# Exploring a nanobody's interface with a TetR family regulator

The target is a TetR family transcriptional regulator from Actinomycetes: MTATPPRRHDPDRRDRLVDVTVDVIAEHGLAGLTARRIATAADVPLGSVTYHFAGLDDLVRAAFTRHAERMAEVFRAHFAGVTDRASMLDAATDFVLQGHGASNREWAIAYELYLAAMRDPALRQITEAWMRSSRDTLQRVLEPELARALDGVMEGLTMHATLTTAPPTREETRTVLARVLDVQP

The starting binder is a 122-residue nanobody: QVQLQESGGGLVQPGGSLTLSCAASGYTFSGDVMGWFRQAPGKENEGVAAIVVDDGEATYADSVKGRFTISRDNAKDTVYLRMNSLKPEDTAIYYCASYDEEDPVLNMTIYWGQGTQVTVSS

Co-folded model of the target and the binder:
């Protein structure tokens, strides 16, 4: 019995290619994102990816947008139950520690976007929307300047932990965040 | 540098046939996929057909499947598009393009020809 070919309608194919592009970036980085790898991961003939090579940058923008939206939703959900600075400290500490040991995949994709966005104004819109979303989430509980400070420190601590072989302990992380929030560890 | 030169366009009646040629030249052969695109007045480029250099695998847009055939002559570094059963909707400037399938997408160079006009009208 031979396999039935998948549907070839442009919207369905493009949507699947976006998901596949996120996966390829996660596994191989942006430098390893090639038409061949997209085709292999999507299980389509290489030539069918060619229909998009006038729009392959649009495919990358869509992939980064989808990833950033997923990360924003995870962030919002993680902080949804926070009601005061004490519960904020707990949630922020847990969020940073999640970046230490859970997975480099999601942050690796985000860092690929950051570097690309430094050179491409269209991608910068994605990073600006994400930063706005994270700050809005924290501002449910915190005044704007403190939310900006906490957001920046959480991202910096996460980035450092992703880049080190000896990440800080929970206690060390909590102490830094407590100083930002002006609360006791 | 890779240069692509199209030929074979022209005026044809509906139901007619044309064959387009794209000759590649240059000191660097960097394209592993070669293909044809077309642009009708007021419309965006759309892919028509593509061929993978190494294995000859051809792919077609749904709008031309069964009517158009892409082929490659490796000895001449030339790609052909045989267009049968032409319709007024096929009227466009047809462009040859090539790229290396192993290039990173954001650093990929796409080489384009100058285009050749195909007009299908009675």
């Amino acid at each position: 019995m031979t396999a039935t070919p998948p549907r070839r309608h442009d919207p369905d194919r493009r949507d699947r290619l976006v998901d596949v592009t996120v996966d390829v970036i996660a596994e191989h980085g942006l430098a390893g994102l090639t038409a061949r790898r997209i085709a292999t991961a999507a299980d389509v003939p290489l030539g069918s990816v060619t229909y998009h090579f006038a729009g392959l940058d649009d495919l990358v923008r869509a992939a980064f947008t989808r990833h950033a939206e997923r990360m924003a939703e995870v962030f919002r959900a993680h902080f949804a139950g926070v009601t005061d600075r004490a519960s904020m400290l707990d949630a922020a500490t847990d969020f940073v520690l999640q970046g230490h040991g859970a997975s480099n995949r999601e942050w690796a994709i985000a860092y690929e976007l950051y570097l690309a966005a430094m050179r491409d104004p269209a991608l910068r819109q994605i990073t600006e929307a994400w930063m706005r979303s994270s700050r809005d989430t924290l501002q449910r509980v915190l005044e704007p300047e403190l939310a900006r400070a906490l957001d920046g420190v959480m991202e910096g601590l996460t980035m450092h932990a992703t880049l080190t072989t000896a990440p800080p302990t929970r206690e060390e992380t909590r102490t830094v965040l407590a100083r930002v929030l002006d609360v006791q560890p | 540098q890779v240069q692509l030169q199209e030929s074979g366009g022209g005026l044809v009646q509906p139901g007619g046939s044309l064959t387009l040629s794209c000759a590649a030249s240059g000191y660097t052969f960097s394209g592993d996929v070669m293909g044809w695109f077309r642009q009708a007045p007021g419309k965006e480029n759309e892919g028509v057909a593509a061929i993978v250099v190494d294995d000859g695998e051809a792919t077609y847009a749904d709008s031309v499947k069964g009517r158009f055939t892409i082929s490659r002559d490796n000895a001449k570094d030339t790609v052909y598009l045989r267009m049968n059963s032409l319709k007024p909707e096929d009227t466009a400037i047809y462009y040859c393009a090539s790229y290396d399938e192993e290039d990173p997408v954001l650093n990929m160079t796409i080489y384009w020809g100058q285009g050749t006009q195909v007009t299908v009208s009675s």

The site includes helical target residues such as R36, L46, T50, Y51, F53, L56 and V60, along with loop residues L30, A31, L33 and T34. The nanobody meets it through CDR3, with help from its other loops and framework. Numbering runs sequentially along each chain, with no antibody scheme.

Every structure and binding effect here is computed, not measured. Each mutant is built on, and compared with, the best design so far: the current lead, initially the starting binder.

## 1. D103F and P104R

Problem: What is the net effect on binding of D103F and P104R in CDR3?

Solution: A large predicted loss. Binder D103 only grazes target L33, T34 and A35, while P104 rests against target A31. The mutant has no reliable pose. Added bulk or the loss of proline's rigidity may disturb the loop, and both replacements are dropped.

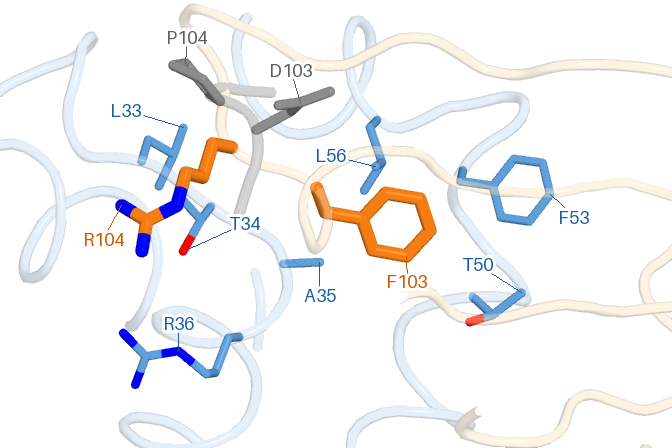
D103F and P104R laid onto the lead's pose near target L33, T34 and A35, with old side chains gray, new ones orange and target residues blue. Dashes in these pictures mark polar contacts in a single prediction; the description keeps to bonds found in a majority of the models.

## 2. T59S

Problem: Does the CDR2 mutant T59S lose affinity?

Solution: No, predicted affinity is about the same. Binder T59 touches target G47, S48 and Y51, whereas serine keeps only G47. Threonine's extra methyl group seems to add little, and the lead stays unchanged.

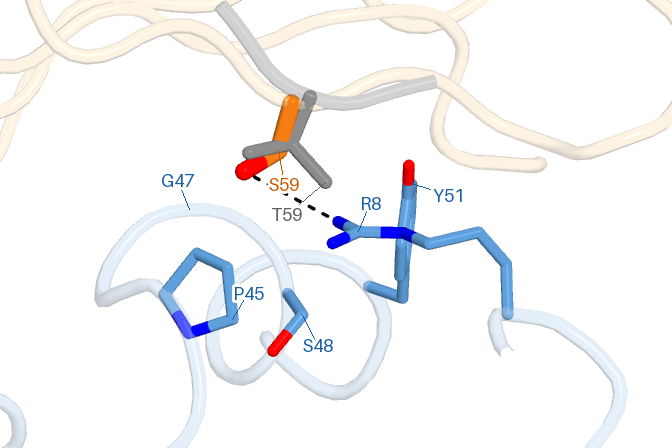
T59S beside target G47, S48 and Y51.

## 3. E102D and V105F

Problem: Do E102D and V105F in CDR3 weaken or strengthen binding?

Solution: They greatly weaken predicted binding. In the lead, E102 forms a salt bridge with target R36. Binder V105 sits against target L33, T34 and L56, with a backbone hydrogen bond to L33. No dependable pose emerges for the mutant, so crowding by phenylalanine is only a guess.

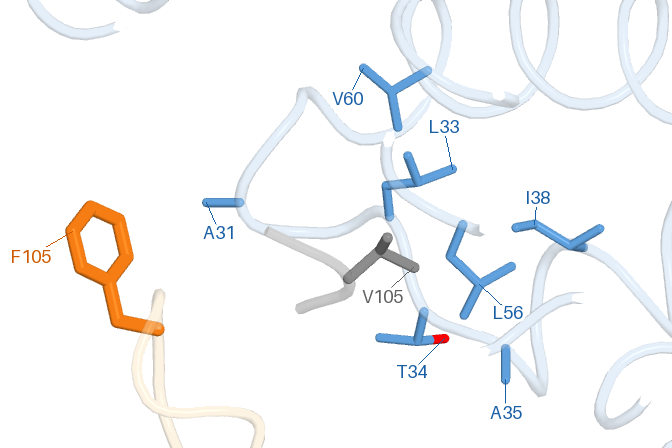
V105F laid onto the lead's pose near target L33, T34 and L56.

## 4. Y99L and V105A

Problem: What is the net effect of Y99L and V105A in CDR3?

Solution: Modelled binding falls sharply. Binder Y99 lies against target A35, T50 and F53 and hydrogen-bonds to T50. Leucine cannot make that bond, and alanine offers target L56 less surface than valine. The mutant's placement is uncertain, and either change could be responsible.

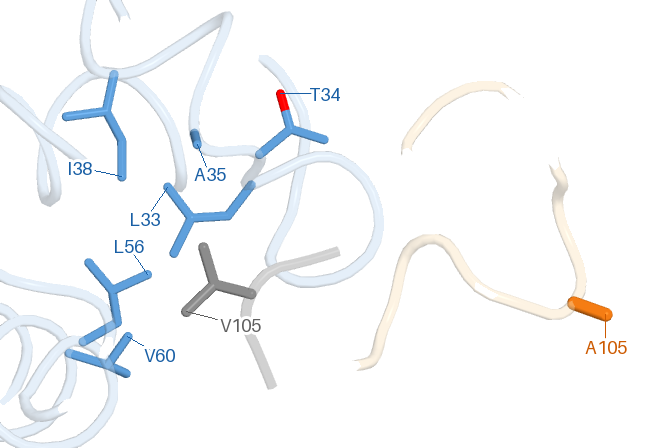
V105A overlaid on the lead's pose near target L33, T34 and L56.

## 5. V105M

Problem: Does V105M alone cost affinity?

Solution: Yes, a great deal is predicted to go, and no trustworthy pose remains. Methionine is hydrophobic like valine, but long, flexible and unbranched. The hollow by target L33, T34 and L56 appears sensitive to shape as well as greasiness.

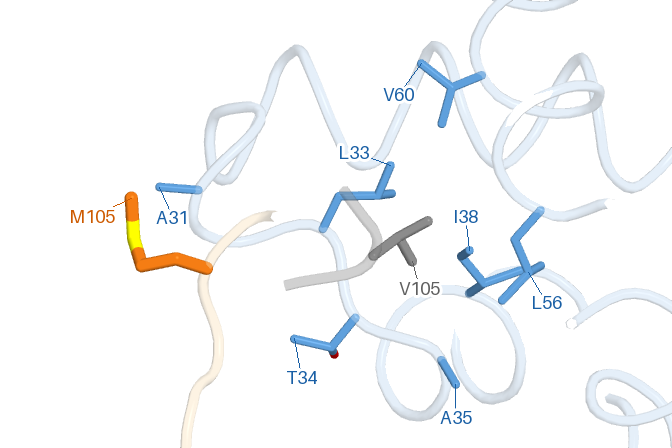
V105M laid onto the lead's pose among target L33, I38 and L56.

## 6. E57F and L106I

Problem: Do E57F in CDR2 and L106I in CDR3 weaken or strengthen binding?

Solution: They weaken it in the model. Binder E57 brushes target P45 and L46, while L106 nestles against target L30, D57 and V60. One replacement trades a charge for a ring, and the other moves a branch toward the backbone. With the pose unresolved, the contacts cannot say which matters.

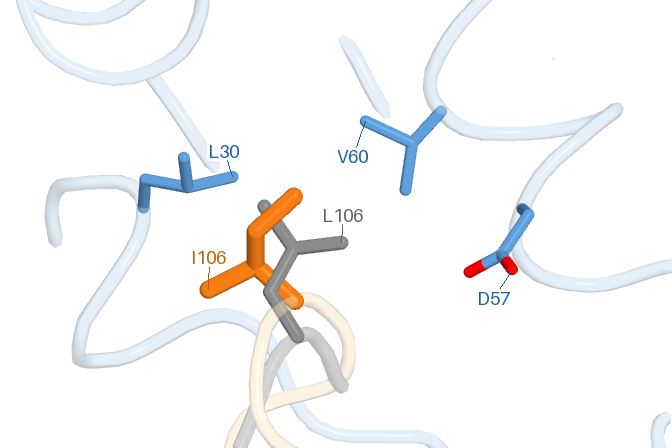
L106I near target L30, D57 and V60.

## 7. E102K and V105D

Problem: What is the net effect of E102K and V105D?

Solution: A large computed loss, with no settled pose. Lysine puts a positive charge where glutamate pairs with target R36, and aspartate brings a charge to the hydrophobic surface of target L33 and L56. Either could plausibly hurt.

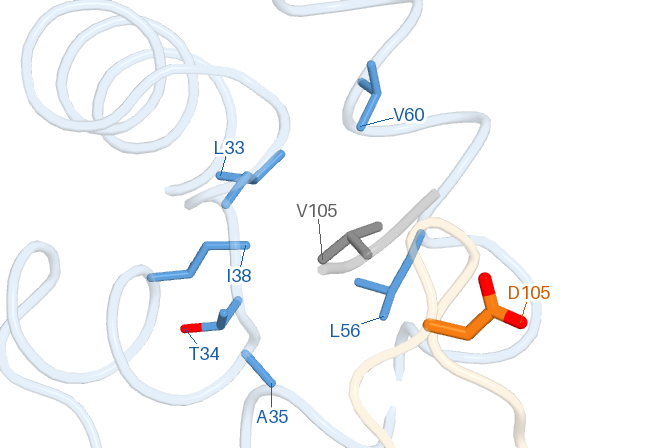
V105D laid onto the lead's pose near target L33, T34 and L56.

## 8. V105T

Problem: Does the V105T mutant lose affinity?

Solution: Yes, predicted affinity drops steeply, and the pose becomes unreliable. Threonine has nearly valine's shape but swaps a methyl for a hydroxyl. This suggests that the spot between target L33 and L56 needs a nonpolar occupant.

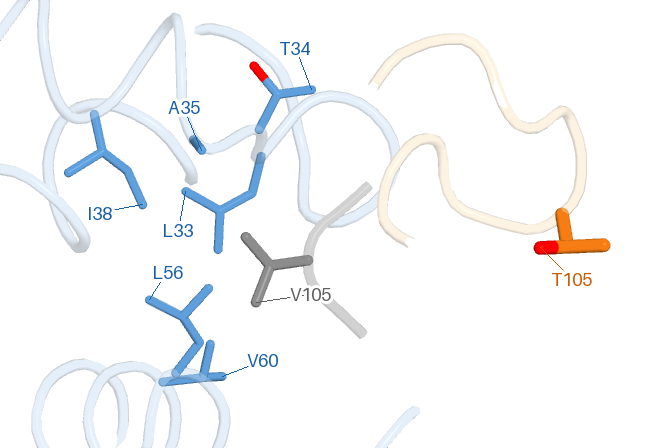
V105T overlaid on the lead's pose near target L33, I38 and L56.

## 9. I110G

Problem: Does I110G in CDR3 weaken or strengthen binding?

Solution: It is expected to weaken binding. Binder I110 leans on the ring of target F53, and the mutant cannot be placed with confidence. Glycine removes that side chain and may also loosen the loop.

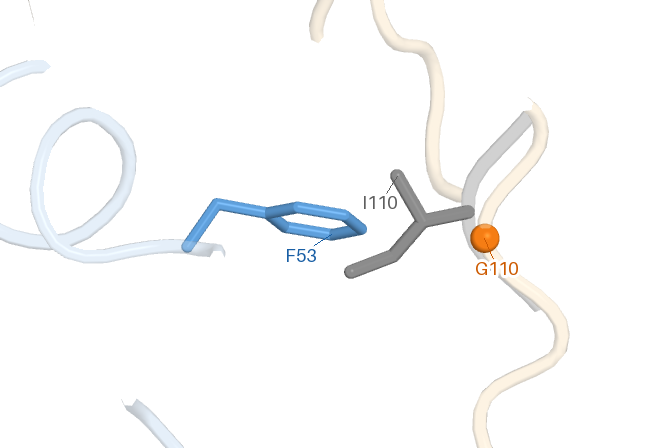
I110G beside target F53.

## 10. Y99K

Problem: What is the net effect of Y99K?

Solution: A large predicted loss, without a credible pose. Lysine replaces the ring that lies against target A35, T50 and F53, and its charge probably suits this largely nonpolar patch poorly. The starting binder remains the current lead.

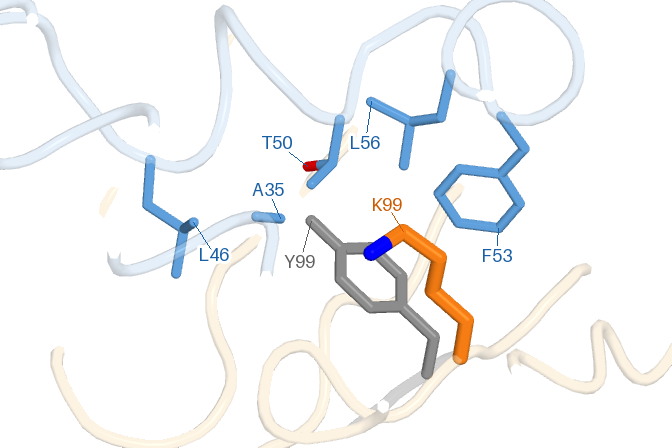
Y99K near target A35, T50 and F53.

## 11. D103E

Problem: Does the CDR3 mutant D103E lose affinity?

Solution: No, it gains predicted affinity and becomes the current lead. The contacts do not explain why. The longer acid only skims target L33 and T34, no longer brushing A35, and binder Y60 and A61 lose their backbone hydrogen bonds to target Y51.

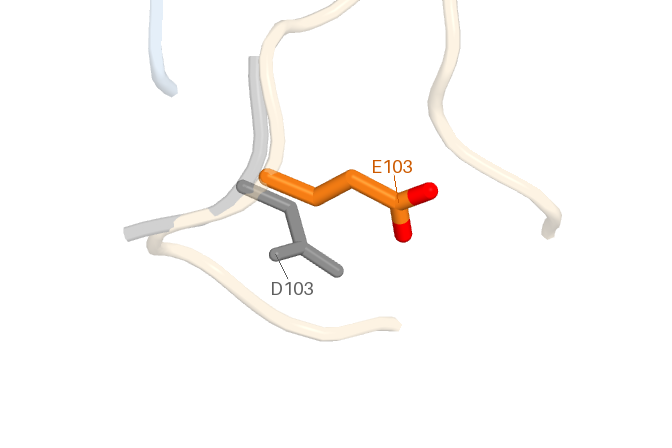
D103E, with no target residue close enough to draw.

## 12. E103N and L106Y

Problem: Do E103N and L106Y weaken or strengthen binding?

Solution: They weaken modelled binding, so neither is kept. Asparagine stays peripheral, as glutamate is. Tyrosine retains leucine's contacts with target L30 and V60, reaches A116 and L123, and hydrogen-bonds to D120.

Elsewhere, binder V105 trades target V60 for A35, N107 gains a backbone hydrogen bond to target D57, and E102 stops packing against target R36. The wider reach may come at the expense of the loop's fit.

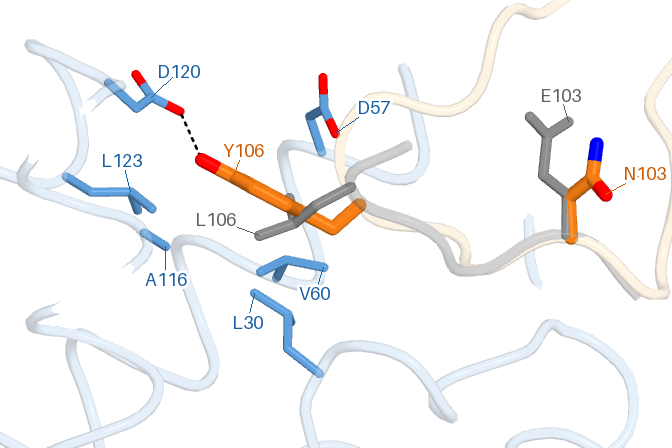
L106Y and E103N, with target L30, V60, A116, D120 and L123.

## 13. E102L and L106K

Problem: What is the net effect of E102L and L106K?

Solution: A net loss in predicted binding. Leucine at 102 still touches target R36 but cannot form the salt bridge. Lysine at 106 leaves target L30 and V60 for A31, and binder V105 also loses V60. Added packing against target T50 and F53 apparently fails to compensate.

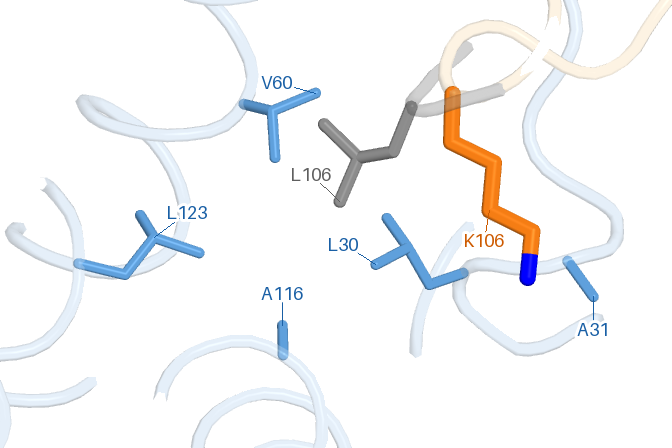
L106K near target L30, A31 and V60.

## 14. E57D and T59R

Problem: Does the CDR2 mutant with E57D and T59R lose affinity?

Solution: Yes, the computed loss is large, and the nanobody shifts position. In the current lead, E57 rests on target P45, but the shorter aspartate finds no steady contact. Binder T59 grazes target P45, G47 and S48, while arginine brushes only P45. Its bulk may contribute to the shift.

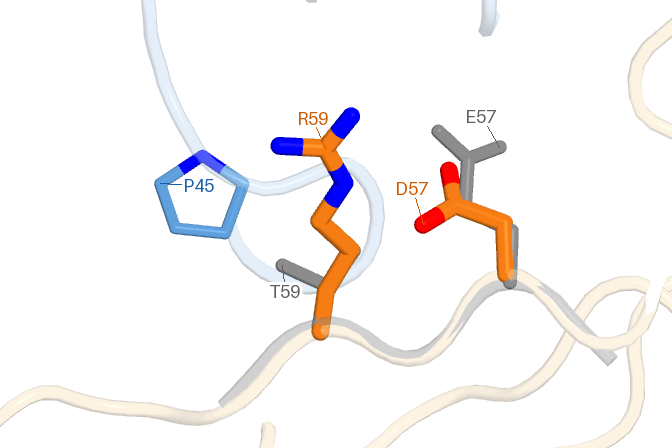
T59R and E57D near target P45, with the old binder laid onto the new pose.

## 15. E101K and V105Y

Problem: Do E101K and V105Y in CDR3 weaken or strengthen binding?

Solution: They weaken predicted binding. Lysine at 101 keeps the contact with target L46 and a backbone hydrogen bond to R36, but loses glutamate's R36 salt bridge and the backbone bond to A35.

Tyrosine at 105 gives up target T34, reaches L30 and hydrogen-bonds to D57. Its neighbors P104 and L106 lose target A31 and V60 respectively, hinting at crowding. Neither replacement is kept.

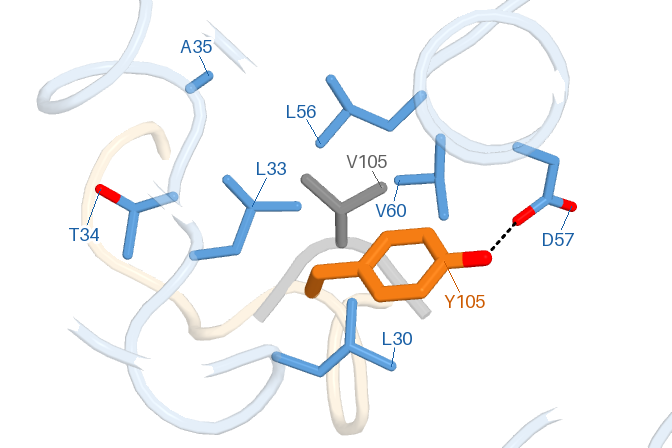
V105Y among target L30, L33, L56, D57 and V60.

## 16. E102D and V105I

Problem: What is the net effect of E102D and V105I?

Solution: A net predicted gain, and both join D103E in the current lead. Aspartate preserves the salt bridge to target R36. Isoleucine keeps valine's backbone bond to target L33 and its contacts with L33, T34, L56 and V60. It may fill the hollow more snugly, but the partners are unchanged and neither replacement can take sole credit.

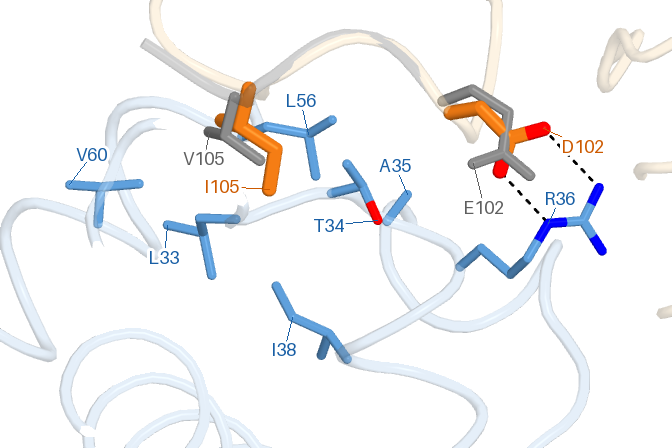
V105I and E102D with target L33, T34, R36, L56 and V60.

## 17. Y99V and E101P

Problem: Does the mutant with Y99V and E101P lose affinity?

Solution: No, modelled affinity rises, and both are carried forward. Valine exchanges tyrosine's hydrogen bond to target T50 for packing against T50 and F53. Proline gives up the salt bridge to target R36 but retains the L46 contact and backbone hydrogen bonding with A35 and R36. Closer packing, a stiffer loop or both could account for the gain.

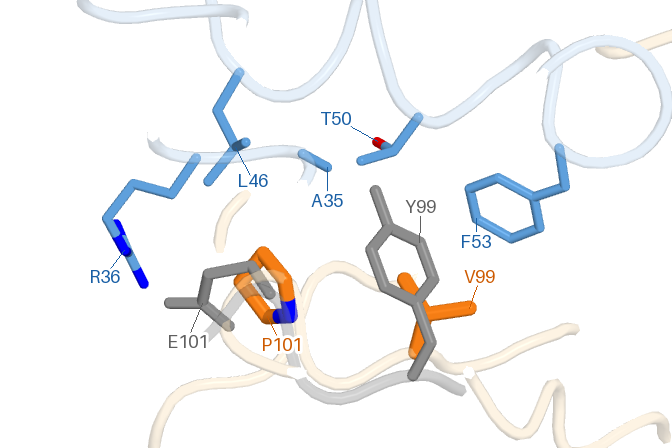
E101P and Y99V with target A35, R36, L46, T50 and F53.

## What this target wants

The best design carries Y99V, E101P, E102D, D103E and V105I. It has a confidently modelled interface and is predicted to bind far better than the starting binder.

Its sequence is: QVQLQESGGGLVQPGGSLTLSCAASGYTFSGDVMGWFRQAPGKENEGVAAIVVDDGEATYADSVKGRFTISRDNAKDTVYLRMNSLKPEDTAIYYCASVDPDEPILNMTIYWGQGTQVTVSS

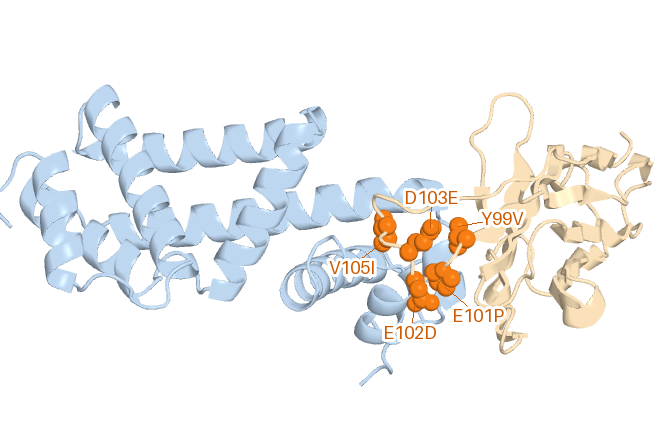
The final complex, with the target pale blue, the binder pale orange and the changed side chains as orange spheres.

The predictions favor an interface carried by CDR3. Binder position 105 wants a branched hydrophobic side chain, valine or isoleucine, against target L33, T34 and L56. Position 102 suits an acid facing target R36. Proline works at 101, alongside valine at 99, with the backbone still bonded to target A35 and R36. Glutamate is preferred to aspartate at 103, for unclear reasons.

The favored designs also keep L106 against target L30 and V60, cover target F53 with positions 99 and 110, and leave a small residue at 59. Avoid methionine or threonine at 105, lysine at 99 and glycine at 110. Aromatic rings at 105 or 106 and a lost negative charge at 102 also look unfavorable, though they appear only in paired replacements.